Editing a nanobody against a polymerase nucleotidyl transferase domain

The starting design was a nanobody that sat across a helix and the C-terminal strand and tail of its target, a polymerase nucleotidyl transferase domain-containing protein. All structures and binding effects here were computed by a model, not measured.

Target sequence: MPVRSLNSSVLKWPDKEAAVLSLLEWTKEIVKNRDDIVKVGYFGSYARGDWGVGSDLDIIVIVKKSEIPFDKRSAEWDTEGISVPVDLLVYTEEEYENMKTSNSGFCRAIEKEVEWIYPY

Starting nanobody: QVQLVESGGGLVQAGGSLRLACIASGRISSNFAMAWFRQAPGKEREFVAAITLRDGSTYYGESVKGRFTISRDNAKNTVYLQMNRLKPEDTAVYFCAAAYAIPGISFTEGLAVFWGQGTQVTVSS

Numbering runs sequentially along each chain, not by an antibody scheme. The nanobody's CDR3 lay along the target helix from K16 to L24, with Y100 reaching across to I117 on the target strand. CDR1 followed that strand toward the target's terminal Y120, which was surrounded by nanobody residues S29, F32, Y100, V113 and F114.

The first mutant combined Y100->S and F114->L in CDR3. Y100 had rested against target L24, I117 and Y120 and hydrogen bonded to the I117 backbone, while F114 leaned on Y120. The pair was predicted to be deleterious. The model could not place this mutant reliably, but two rings had given way to smaller side chains, probably leaving hydrophobic surface uncovered.

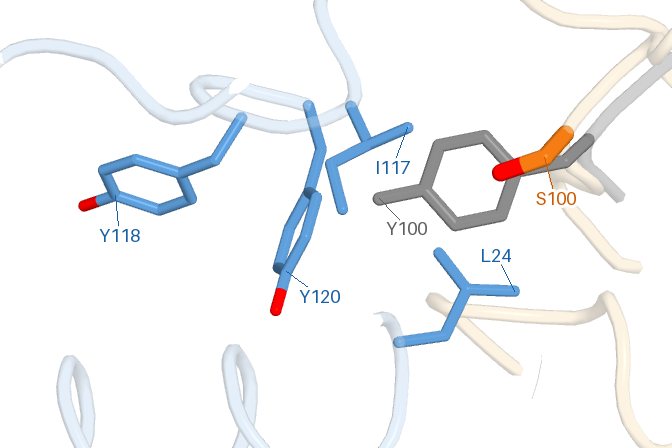
Y100->S near target L24, I117, Y118 and Y120, with the old side chain gray, the new one orange and target residues blue. In every panel, a dashed line is a polar contact in that particular model; the discussion ignores those that don't recur across predictions.

Next, N31->F in CDR1 came with Y100->Q. N31 had hydrogen bonded to the backbone of target W116, and Y100 had bridged helix and strand. This mutant scored far below the running best, and its placement was uncertain. Glutamine may be a poor substitute for a ring among hydrophobic neighbours, though the two effects could not be separated.

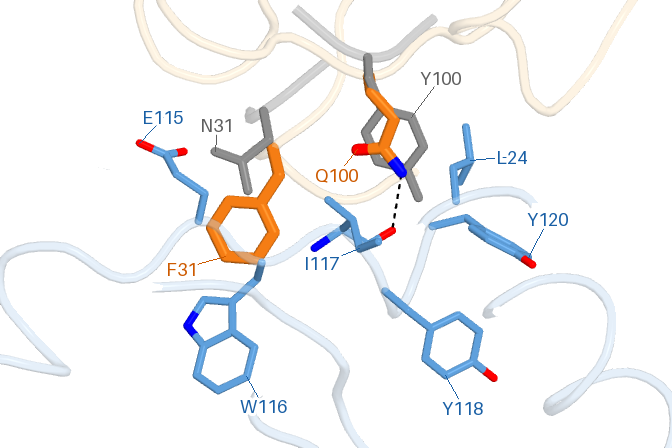
Y100->Q and N31->F with target L24, W116, I117 and Y120.

S29->I changed a CDR1 serine that lay against target Y120 and shared a backbone-to-backbone hydrogen bond with it. The edit was expected to reduce affinity. No dependable geometry emerged, but branching so close to the main chain may have been awkward there.

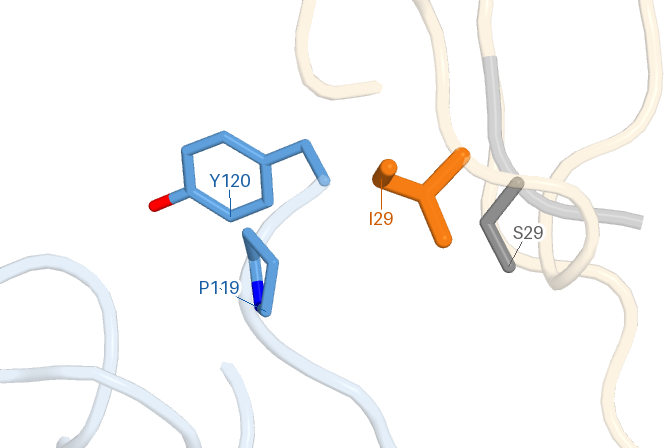
S29->I beside target P119 and Y120.

N31->L and F32->D altered adjacent CDR1 residues, the first bonded to the target's W116 backbone and the second touching its Y120. Together they were predicted to be strongly deleterious, and the binding mode became unclear. Leucine cannot make a side-chain hydrogen bond, and aspartate put a charge where two rings had met, so either could have contributed.

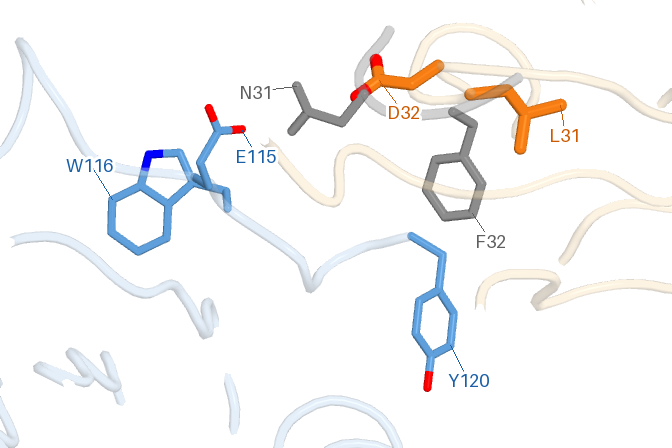
F32->D and N31->L overlaid on the earlier design's pose, with target E115, W116 and Y120.

R27->I in CDR1 was paired with P103->A in CDR3. R27 had only grazed target Y120, and P103 had hydrogen bonded through its backbone to target K16. The combination was predicted to be about neutral and was not kept. I27 remained peripheral, and A103 just brushed K16, suggesting that the lost bond had contributed little.

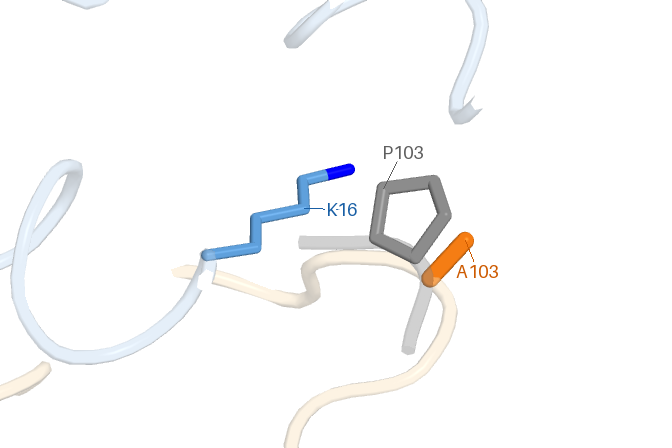
P103->A beside target K16.

V113->G removed a CDR3 side chain that sat against target Y120. On its own, this was expected to reduce affinity sharply. The model settled on no clear arrangement. Glycine both removes a hydrophobic contact and loosens the backbone, and either could explain the loss.

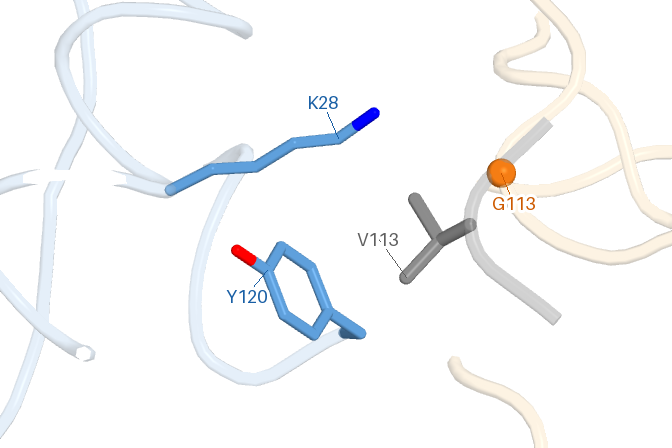
V113->G with target K28 and Y120.

G110->S and F114->D followed, both in CDR3. G110 had skimmed target L21 and K28, while F114 contacted Y120. The mutant scored well below the running best and had no trustworthy pose. Exchanging a ring for a carboxylate seemed the likelier cause, although the serine was not tested alone.

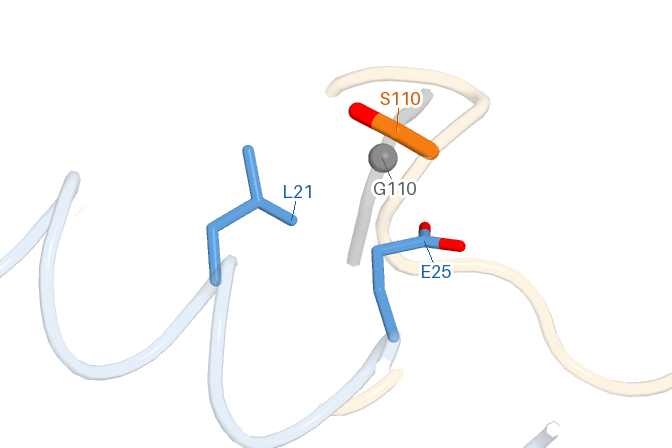
G110->S near target L21 and E25.

N31->K replaced the asparagine bonded to the target's W116 backbone, and I102->V shortened a CDR3 residue resting on target V20. A large loss of affinity was predicted. With the complex poorly defined, I could not tell whether the new charge or the reduced hydrophobic contact mattered more.

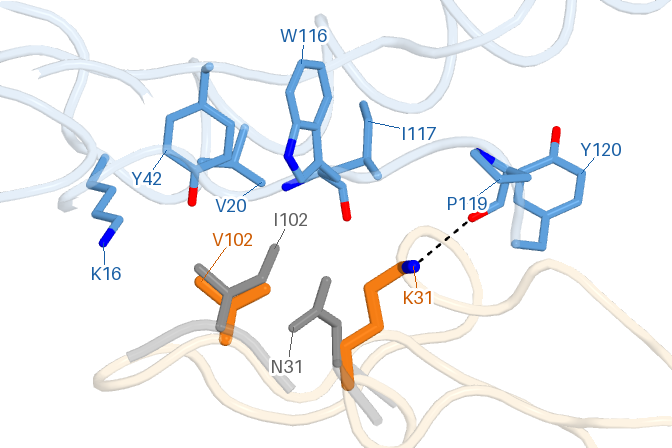
N31->K and I102->V with target K16, V20, W116 and I117.

F114->Y added just a hydroxyl to one of the rings against target Y120. It was predicted to be deleterious, with no reliable placement. The site may lack either room or a hydrogen-bonding partner for that hydroxyl.

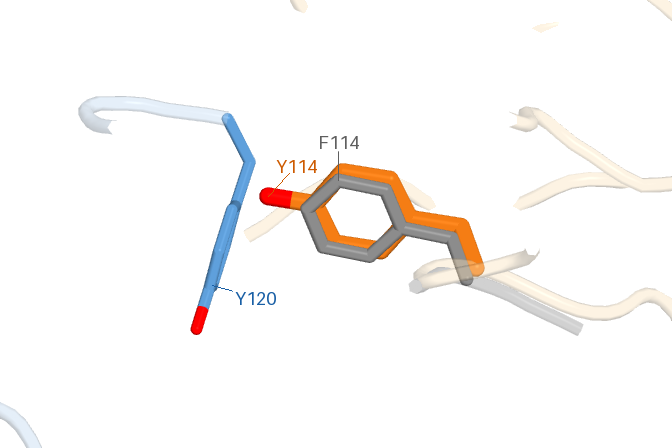
F114->Y beside target Y120.

I105->Y and L111->D both faced the target helix, where I105 had covered K16, E17 and V20 and L111 had met L21. This mutant fell far below the running best in score, and its docking was ambiguous. Aspartate would be a poor partner for a leucine, and tyrosine may have been too bulky.

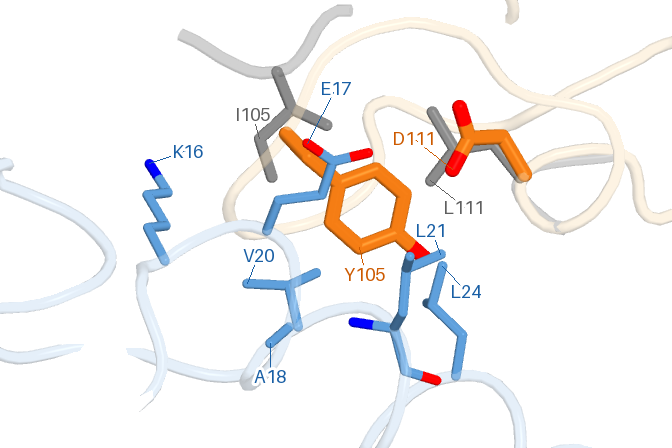
I105->Y and L111->D overlaid on the earlier design's pose, with target K16, E17, V20 and L21.

S29->P returned to the serine whose backbone bonded to target Y120. Affinity was expected to fall. The pose was again uncertain, but proline restricts the backbone and removes its amide hydrogen, which may have disturbed CDR1.

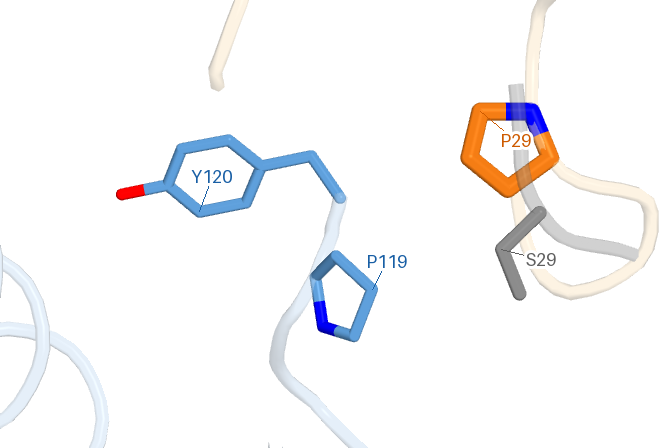
S29->P beside target P119 and Y120.

N31->Y, made alone, replaced the asparagine that bonded to the target's W116 backbone. It was predicted to be strongly beneficial and became the running best. Y31 lay against target W116 and I117 and hydrogen bonded to the backbones of Y118 and P119, while nanobody S29 gained bonds to the P119 and Y120 backbones. Tyrosine probably suited the site by offering both a broad ring and a polar tip for exposed main chain. Phenylalanine, leucine and lysine each lack that combination, though all had been tried only alongside other edits.

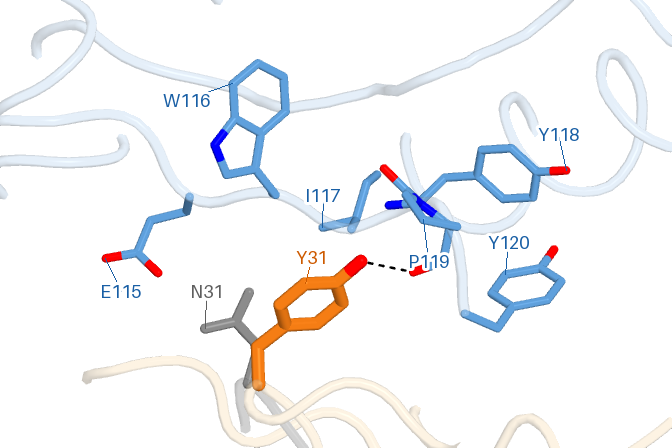
N31->Y along target W116, I117, Y118 and P119.

On that background came I28->L in CDR1 and I105->L in CDR3. I28 had made only glancing contact with target Y120, whereas I105 lay over K16, E17 and V20. The pair was expected to enhance affinity, and both edits were carried forward. L28 stayed marginal, L105 kept K16 and E17 but let go of V20, and nanobody T108 gained a hydrogen bond to target E17. A small resettling of CDR3 may have helped, but neither edit could be credited alone.

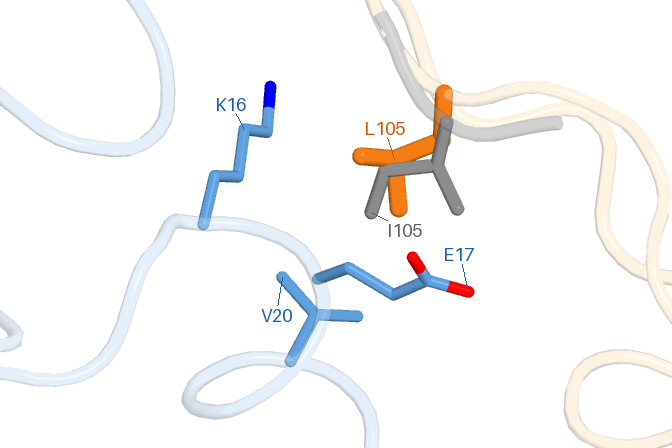
I105->L with target K16, E17 and V20.

Y100->F was then combined with L105->D. Y100 still touched target L24 and I117 and bonded to the I117 backbone, and L105 rested on K16 and E17. The prediction was strongly deleterious, with no convincing bound arrangement. Phenylalanine lacks the hydroxyl that presumably made the bond, and aspartate would bring a negative charge near target E17.

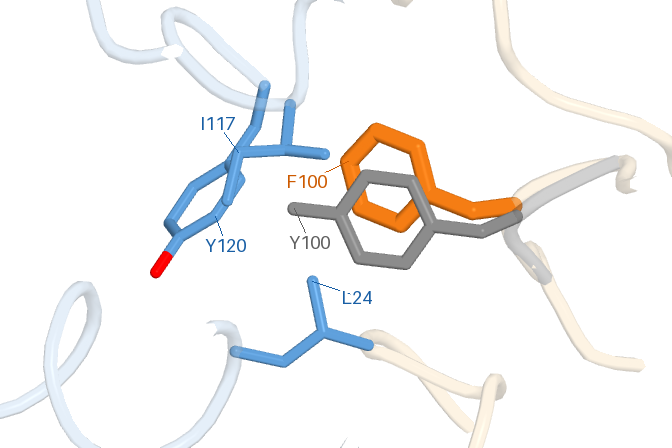
Y100->F overlaid on the earlier design's pose, with target L24, I117 and Y120.

L111->I swapped isomers at a position that by now only brushed target L21 and L24. It scored far below the running best. I111 pressed against L24 and nanobody L105 regained target V20, but the bond from nanobody T108 to target E17 disappeared. The earlier branching of isoleucine may have shifted the loop, though these contacts hardly explain so large a drop.

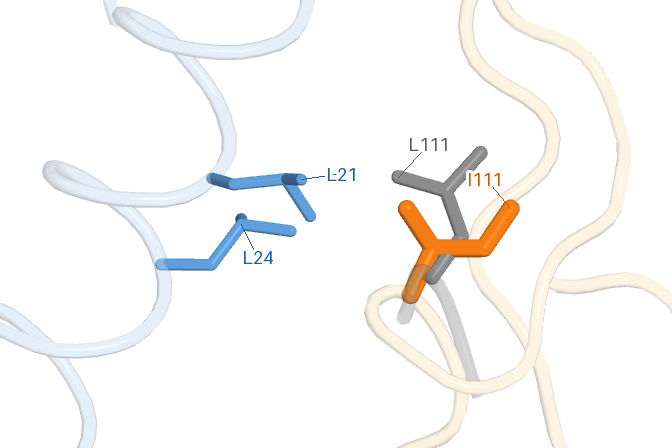
L111->I with target L21 and L24.

Y31->L was made with F114->Y. Y31 had lain along target W116, I117 and Y118, bonding to the Y118 and P119 backbones, and F114 had touched Y120. The mutant was expected to reduce affinity greatly, and could not be positioned with confidence. F114->Y had already scored poorly alone, and losing the ring and hydroxyl at 31 probably added to the cost.

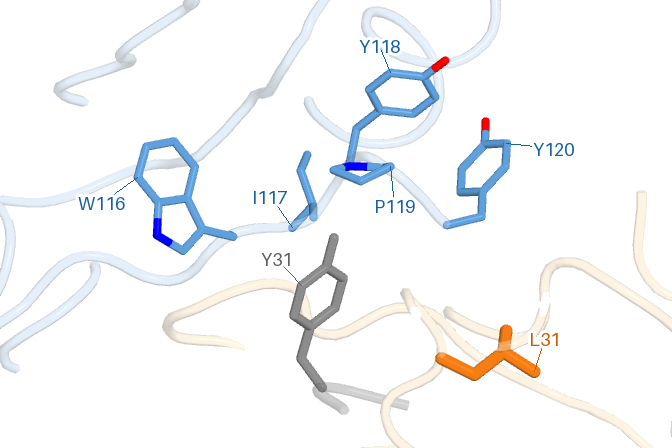
Y31->L overlaid on the earlier design's pose, with target W116, I117, Y118 and P119.

P103->D and G110->I changed two CDR3 positions. P103 had a backbone bond to target K16 and now also touched E115, while G110 lay at the fringe of L21 and L24. A strongly deleterious effect was predicted. I110 reached L21 and D103 kept the K16 bond, but its carboxylate sat close to target E115. Repulsion is a plausible cause, particularly as alanine had been tolerated at 103, though the isoleucine may share responsibility.

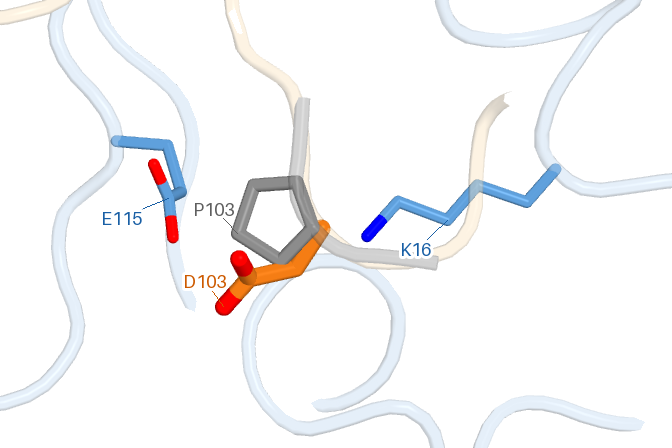
P103->D between target K16 and E115.

S29->Y was paired with G110->R. S29 had hydrogen bonded to the backbones of target P119 and Y120, and G110 had made slight contact with L21 and L24. This mutant was predicted to be beneficial and became the running best. Y29 lay against P119 and Y120 in place of the serine's bonds, and R110 rested on L21, presumably through its aliphatic stem. The bonds from nanobody Y31 to target Y118 and from T108 to target E17 were also lost. Added surface contact apparently outweighed those losses, though the two edits were not separated.

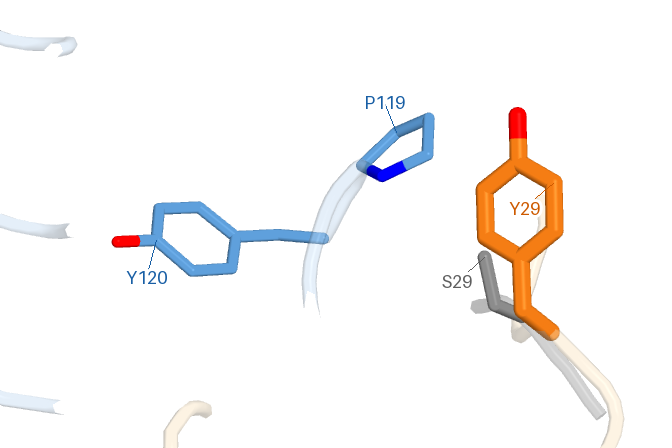
S29->Y against target P119 and Y120.

That mutant was the best overall, carrying I28->L, S29->Y, N31->Y, I105->L and G110->R. It scored far above the starting design, and its interface was modelled with confidence.

Final nanobody: QVQLVESGGGLVQAGGSLRLACIASGRLYSYFAMAWFRQAPGKEREFVAAITLRDGSTYYGESVKGRFTISRDNAKNTVYLQMNRLKPEDTAVYFCAAAYAIPGLSFTERLAVFWGQGTQVTVSS

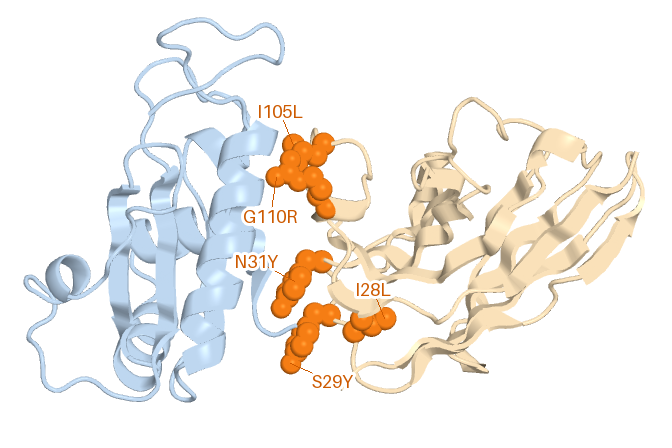
The final complex, with the target pale blue, the nanobody pale orange and side chains that differ from the start as orange spheres.

For this target, the predictions favor aromatic residues along the C-terminal strand and tail. The clearest gain came from tyrosine at nanobody position 31, covering target W116 and I117 and bonding to the P119 backbone. They also favor surrounding target Y120 with Y29, F32, V113 and F114, and keeping Y100 between target L24 and I117, although Y100 and F32 were only ever changed in pairs. Along the helix, the preferred design offered aliphatic surface, with I102 on target V20, L105 on K16 and E17, and the long R110 on L21, supported by leucine at 111.

The predictions argue against isoleucine or proline at 29, isoleucine at 111, glycine at 113 and tyrosine at 114, each of which scored lower as a single edit. Aspartate also looks best avoided on this face, especially near target E17 and E115, since every mutant that introduced one scored far lower, albeit always with a second edit.